Design review of a nanobody against an integrative and conjugative element protein

The nanobody covers a mostly helical surface of its target, an integrative and conjugative element protein, where aliphatic and aromatic side chains lie among charged and polar ones.

Target sequence: MMEDTYYQLEEALVQGFQTPEEYQAYKELKEHYEEVTGDYSFSIRELTSQLEIALQNHRGVDFEDYEKEEYLDLVQKLEEFDSSLVTHYRQLID

Starting nanobody: EVQLVESGGGLVQAGGSLRLFCAASGFTVSNYFMAWLRQAPGKRREWVATITLLGLTFYADSVKDRFTISRDNAKNTVSLQMNSLKPEDTAIYFCARIDYDEEYFGQGVKTYWGQGTQVTVSS

Folding the sequences together gives this model.
Amino acid sequence: MMEDTYYQLEEALVQGFQTPEEYQAYKELKEHYEEVTGDYSFSIRELTSQLEIALQNHRGVDFEDYEKEEYLDLVQKLEEFDSSLVTHYRQLID
Amino acid sequence: EVQLVESGGGLVQAGGSLRLFCAASGFTVSNYFMAWLRQAPGKRREWVATITLLGLTFYADSVKDRFTISRDNAKNTVSLQMNSLKPEDTAIYFCARIDYDEEYFGQGVKTYWGQGTQVTVSS
């Protein structure tokens, strides 16, 4: 049953991670859950969070070329799970 | 000082509605990820809804299409509109501010919680 795994992932995403090992354990559990269920909502939430944090960190400061490339790579990853959000995030960097 | 104060809880019959409020002080709600969680007696704390920095919303499957998270930047509040309430929704509801680090690891995540507000749904 994947119900217990779902709650573990929810809790981890809200509480966050204290070490890289905790984050790695979360990623492995998430990948298993998503492979079994086909529910990619945790990856979508994670990617949108990363994109929005990057935008907030650069308010009033231009992205360097490498930062723009990293941002667009995250947008490309998001497209693999939910293409409806991609146009929104791509437009925010231009 | 960061403070979160929930209100709006109470007793309601199944099928009814309630609106919860979270008054924030010490920070601007639109600069942070804000969430609602709940905890029923004898159960683990359960995520309910999140509103992102840009206002994108996410919901737990158990409340999707019945609950709506929103924020009022002028009043510096976050709200949870709860419709079609069920006895299973009975819990203490907590407002939370979630500070993610840039990489999700190595620096930790800090979560600020309110005291909670009781919602009781009678059959």

All structures and binding outcomes here come from computed models of the complex, not from measurement. Target residues are always labelled as such, and all others are the binder's. Numbering is sequential along each chain and follows no antibody scheme.

At the start, CDR2 gathers around target Glu52, CDR3 reaches from target Tyr23 to target Asn57, and the framework meets the target's N-terminal helix.

For binding to the target, Phe58→Leu + Tyr104→Phe + Phe105→Tyr is predicted to be highly beneficial. In CDR2, Leu58 keeps the ring's contacts with target Ile44 and Arg45 and adds target Thr48. Both CDR3 aromatics give up packing against target Tyr23 and make only glancing contacts. A better fit of the smaller leucine against the helix is a plausible explanation, though no replacement is isolated. All three are carried forward.

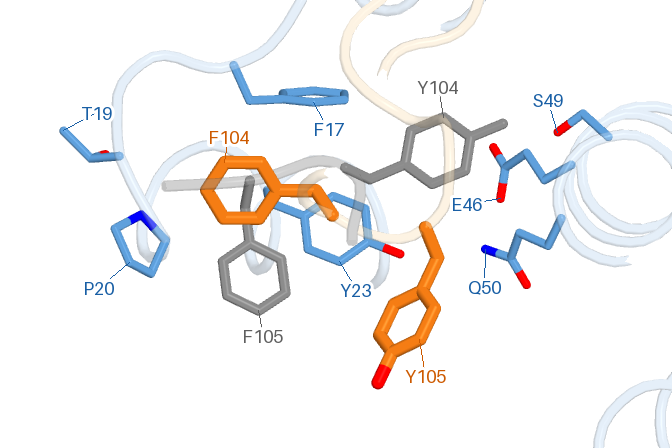
Tyr104→Phe + Phe105→Tyr near target Phe17, Tyr23 and Gln50, with old side chains gray, new ones orange and target residues blue. The close-ups each come from a single predicted structure, whose polar contacts are dashed; the text goes by what most predictions agree on, which may be fewer bonds.

The binder with Phe33→Glu + Leu58→Phe + Tyr105→Phe + Gln107→Asn is expected to fall far short of the best design so far. It has no reliable modelled placement, so its contacts are unknown. In CDR1, Phe33 lies against target Ser49 and Glu52, where a glutamate could be repelled. Shortening Gln107 in CDR3 might also cost its packing with target Phe17, Tyr23 and Glu46.

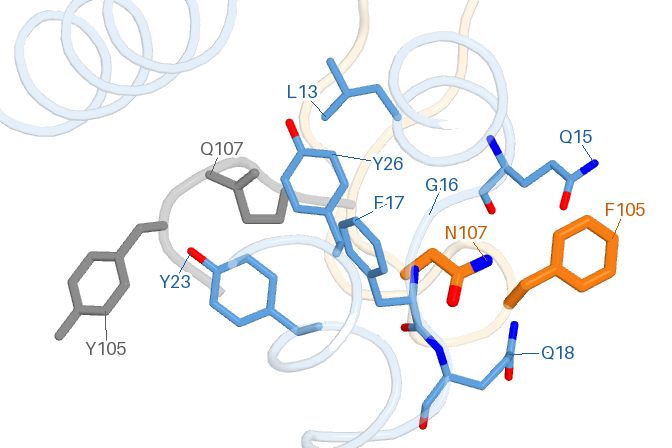
Gln107→Asn + Tyr105→Phe, overlaid on the earlier pose near target Phe17 and Tyr23.

Phe33→Leu + Thr52→His + Leu53→Trp brings a large predicted loss in complex formation. In the best design so far, Thr52 and the backbone of Leu53 both hydrogen-bond to target Glu52. Two bulky rings may crowd that arrangement, but the model is too uncertain to show it.

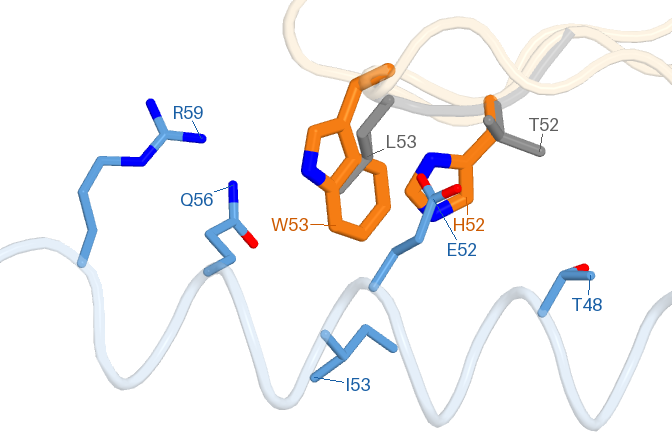
Leu53→Trp + Thr52→His, overlaid on the earlier pose near target Glu52 and Gln56.

Should the binder carry Ser30→Asp + Leu54→Phe + Leu58→Phe + Tyr105→Phe, its predicted affinity falls sharply. Position 30 makes no lasting contact either way. Phe54 adds target Leu55, Phe58 keeps the leucine's partners, and Phe105 regains target Tyr23. However, the binder shifts, losing the salt bridge from Lys43 to target Glu3 and the packing of Phe33 against target Glu52. The added rings may gain local contact at the expense of overall seating.

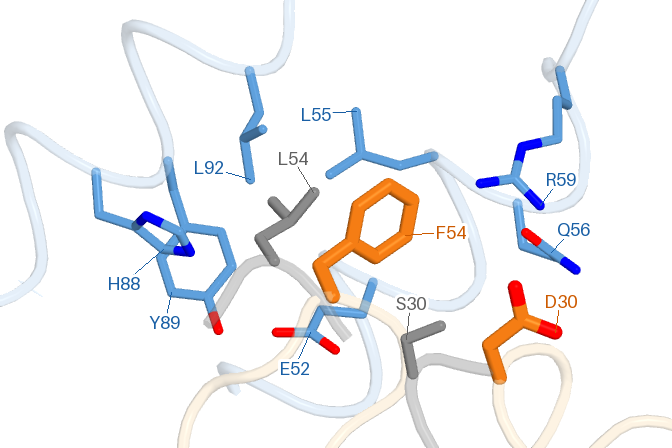
Leu54→Phe + Ser30→Asp, shown with target Glu52, Leu55 and Tyr89.

With Phe33→Leu + Leu53→Trp + Leu58→Asn + Glu102→Thr, computed affinity worsens greatly. No dependable complex emerges. Asparagine is probably too polar for the leucine's place beside target Ile44, and threonine may be too short to keep the hydrogen bond from Glu102 in CDR3 to target Asn57.

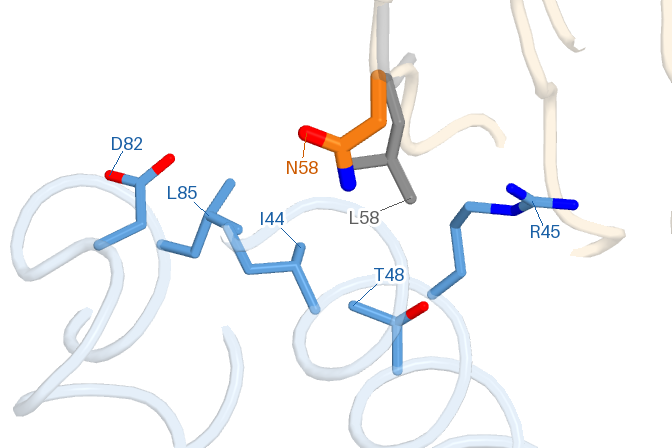
Leu58→Asn, overlaid on the earlier pose near target Ile44, Arg45 and Thr48.

Once Thr52→Arg + Leu53→Ile + Leu54→Phe is made, the binder is expected to grip far more loosely than the best design so far. Its position becomes uncertain. All three original residues hydrogen-bond to target Glu52. Although arginine offers a complementary charge, it may be too long for a site that holds a small hydroxyl close to the carboxylate.

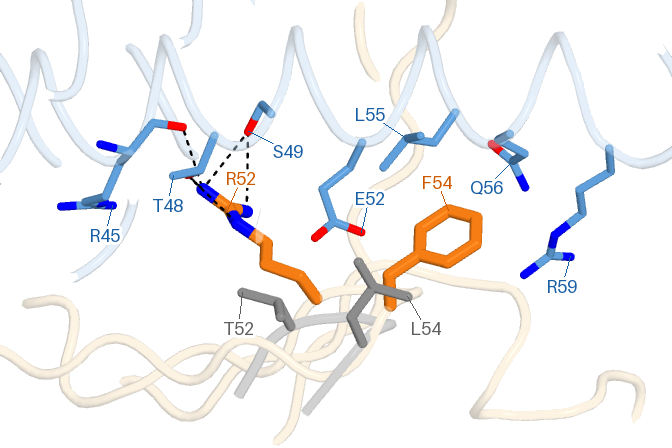
Leu54→Phe + Thr52→Arg, shown with target Ser49, Glu52 and Leu55.

For binding, Phe33→Ser + Leu53→Thr + Leu54→Lys + Leu56→Tyr is predicted to be severely detrimental. The candidate finds no convincing pose. It replaces three hydrophobic side chains around target Glu52 with polar ones and enlarges Leu56, which rests on target Leu85 and Tyr89, so disrupted packing is a likely cause.

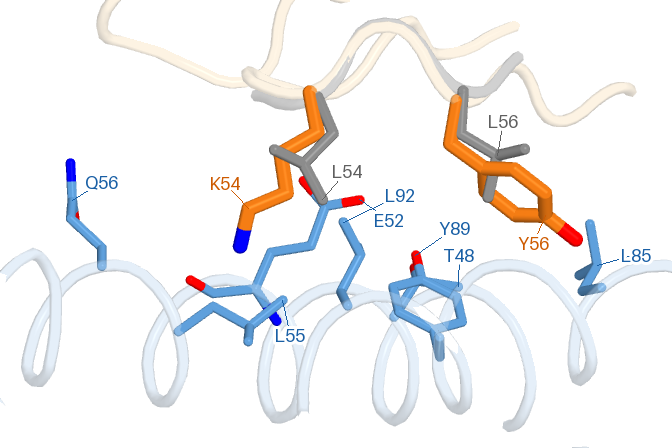
Leu54→Lys + Leu56→Tyr, overlaid on the earlier pose near target Glu52, Leu85 and Tyr89.

The binder with Leu58→Val + Phe104→Met + Gly106→Asn + Gly108→Ser underperforms the best design so far in the predictions. Val58 retains target Ile44 but loses target Arg45 and Thr48, which suggests it is too short. In CDR3, Met104 has no stable partner, Asn106 meets target Tyr23, and Ser108 grazes target Gly16 and Phe17. The neighbouring Gln107 loses target Phe17 and Glu46, so replacing the flexible glycines may also reshape the loop.

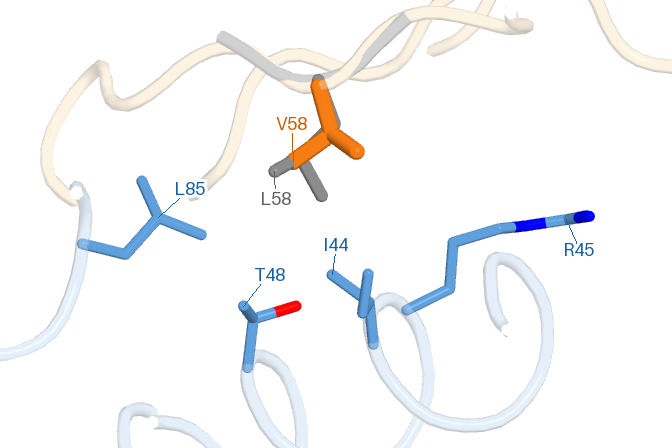
Leu58→Val beside target Ile44, Arg45, Thr48 and Leu85.

The modelled consequence of Leu53→Asn + Leu54→His + Leu56→Thr is a large loss in binding. The binder cannot be placed with confidence. Backbone hydrogen bonds to target Glu52 do not in principle require leucine, so the nonpolar side chains probably matter too, by packing around that glutamate and against target Leu85 and Tyr89.

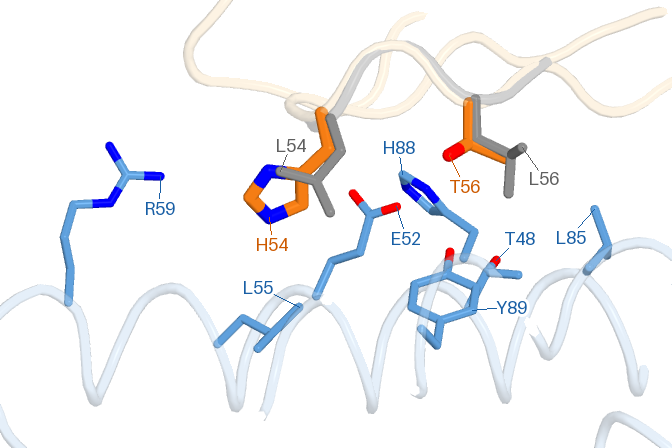
Leu54→His + Leu56→Thr, overlaid on the earlier pose near target Glu52, Leu85 and Tyr89.

Should the binder carry Phe33→Arg + Leu56→Asp + Gln107→Leu, its affinity is expected to drop steeply. The new contacts cannot be read reliably. Two hydrophobic packing residues become charged, and burying aspartate against target Leu85 and Tyr89 would likely be costly. Leu107 also removes a polar group near target Glu46.

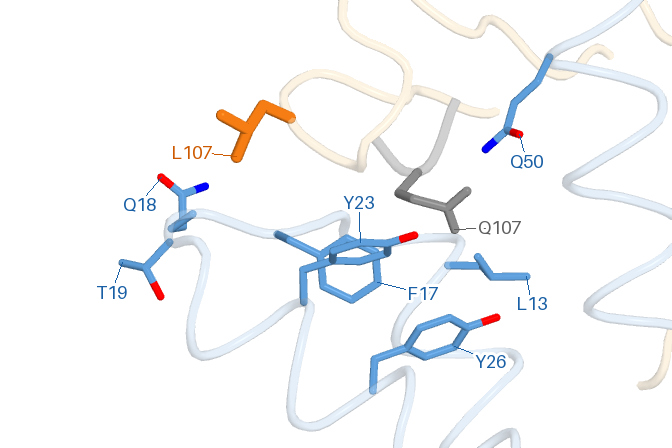
Gln107→Leu, overlaid on the earlier pose near target Phe17 and Tyr23.

With Glu102→Leu + Tyr105→Thr + Gly106→Ala, predicted affinity is roughly maintained. Leu102 still lies against target Ile53 but cannot hydrogen-bond to target Asn57. Thr105 and Ala106 only brush the area around target Phe17, and Gln107 loses its packing. These CDR3 contacts therefore seem dispensable, but the replacements are not kept.

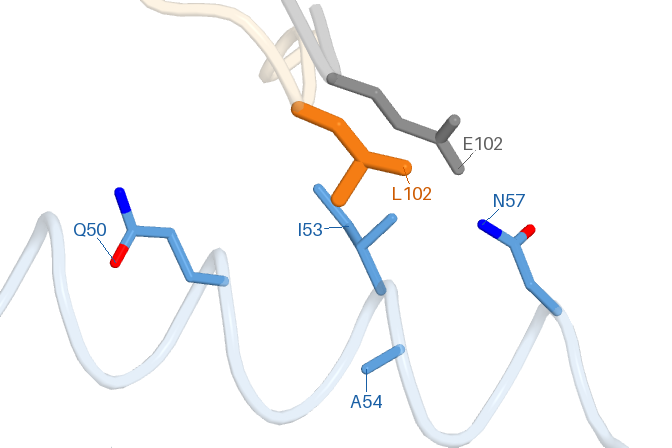
Glu102→Leu beside target Ile53 and Asn57.

Once Phe33→Leu + Leu58→Tyr + Val109→Tyr is made, the modelled grip is much looser than that of the best design so far. No trustworthy arrangement results. Tyrosines may be too large for the places of Leu58, against target Ile44 and Arg45, and of Val109 in CDR3, against target Leu13. Losing the Phe33 ring could also contribute.

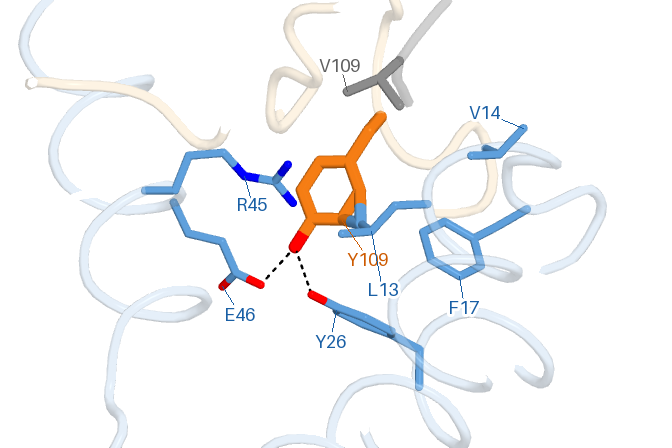
Val109→Tyr, shown with target Leu13, Val14 and Phe17.

For binding, Leu58→Phe + Glu102→Asp + Phe104→Tyr + Tyr105→Phe is computed to be strongly detrimental. Phe58 loses target Ile44, Asp102 only skims target Ile53 and Asn57, and Tyr104 has no settled contact, while Phe105 gains target Leu13 and Glu46. The framework picks up some packing but loses its salt bridge to target Glu3 and its hold on target Tyr6, again suggesting altered seating.

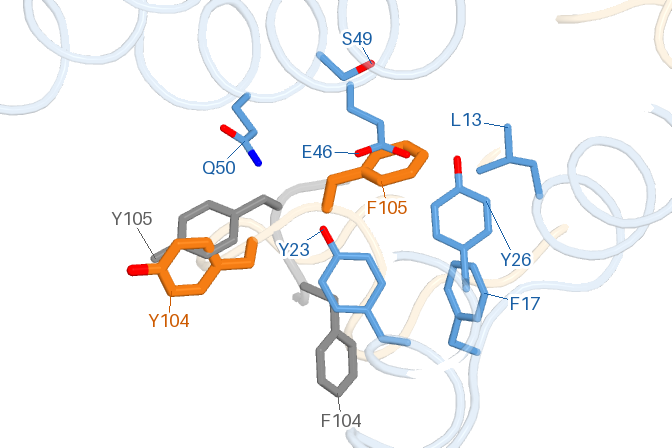
Tyr105→Phe + Phe104→Tyr near target Leu13, Tyr23 and Glu46.

The binder with Leu53→Ile + Ile98→Gln + Asp101→Asn + Glu102→Asp is predicted to outbind the best design so far. Ile53 keeps the backbone hydrogen bond to target Glu52 while its packing moves to target Gln56. In CDR3, Gln98 and Asn101 make new, faint contacts with target Arg45 and Ile53 respectively. Asp102 stays against target Ile53 without the bond to target Asn57, and Leu58 and Gln107 lose some packing. The contacts do not explain the gain, though removing a negative charge at 101 may suit this acidic target. All four replacements are carried forward.

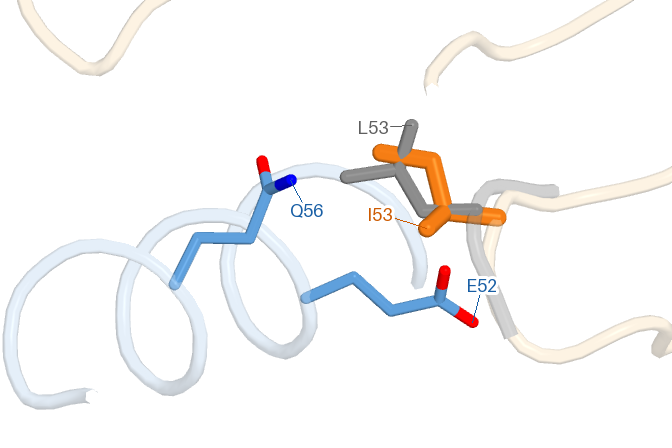
Leu53→Ile beside target Glu52 and Gln56.

Asn31→Asp + Phe33→Asn + Val109→Thr makes no clear difference to predicted complex formation. Position 31 remains at the edge of target Gln56. Asn33 trades the ring's packing for a hydrogen bond to target Ser49. Thr109 loses a backbone hydrogen bond to target Leu13 but still lies against it and adds target Phe17, while Gln98 now bonds to target Arg45. Gains and losses appear to balance, and the candidate is not kept.

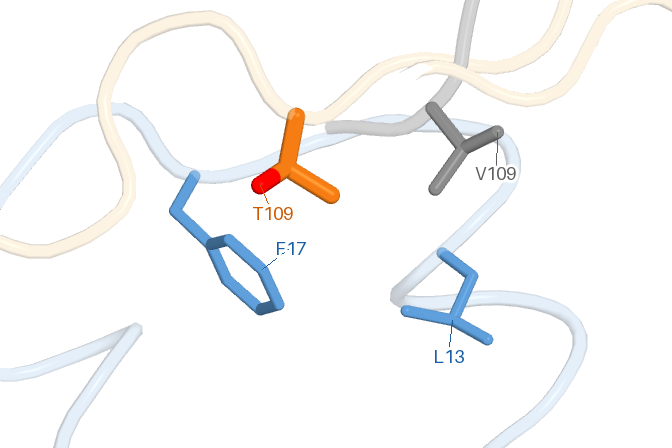
Val109→Thr beside target Leu13 and Phe17.

Should the binder carry Ile53→Leu + Leu58→Phe + Phe104→Tyr + Tyr105→Phe, its predicted affinity falls far below that of the best design so far. Position 53 keeps its contacts and 104 remains peripheral. Phe58 exchanges target Arg45 for target Thr48, Phe105 loses target Pro20, and Leu56 comes off target Leu85. These modest changes explain the size of the loss only in part.

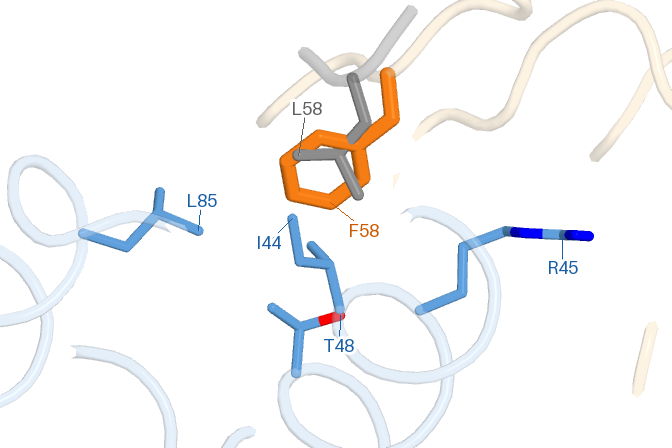
Leu58→Phe beside target Ile44, Arg45, Thr48 and Leu85.

The best design overall carries Leu53→Ile + Phe58→Leu + Ile98→Gln + Asp101→Asn + Glu102→Asp + Tyr104→Phe + Phe105→Tyr. It is predicted to bind far better than the start, with a confidently modelled interface.

Final sequence: EVQLVESGGGLVQAGGSLRLFCAASGFTVSNYFMAWLRQAPGKRREWVATITILGLTLYADSVKDRFTISRDNAKNTVSLQMNSLKPEDTAIYFCARQDYNDEFYGQGVKTYWGQGTQVTVSS

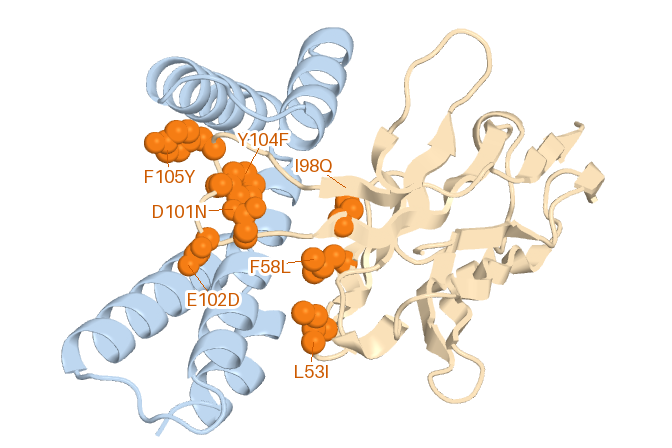
The final complex, with the target pale blue, the binder pale orange and side chains that differ from the start as orange spheres.

The predictions favor an interface built on CDR2. A small Thr52 and the backbones of Ile53 and Leu54 hydrogen-bond to target Glu52, Leu56 covers target Leu85 and Tyr89, and Leu58 fits against target Ile44, Arg45 and Leu85. The framework adds salt bridges from Lys43 and Arg44 to the target's acidic N-terminal helix, along with Trp47 packing, although these positions are untested. Position 33 accepts phenylalanine or, in one combination, a hydrogen-bonding asparagine, and CDR3 positions 102, 105 and 106 allow some variation.

The predictions disfavor candidates with bulky residues at 52, several polar replacements across 53, 54 and 56, or charges at 33 and 56. Every candidate that replaces Leu58 fares worse, and restoring Phe58 with Phe105 always accompanies a large loss. Because replacements always come in groups, these preferences are inferences, but they point to a compact polar contact at target Glu52 surrounded by medium-sized aliphatic side chains.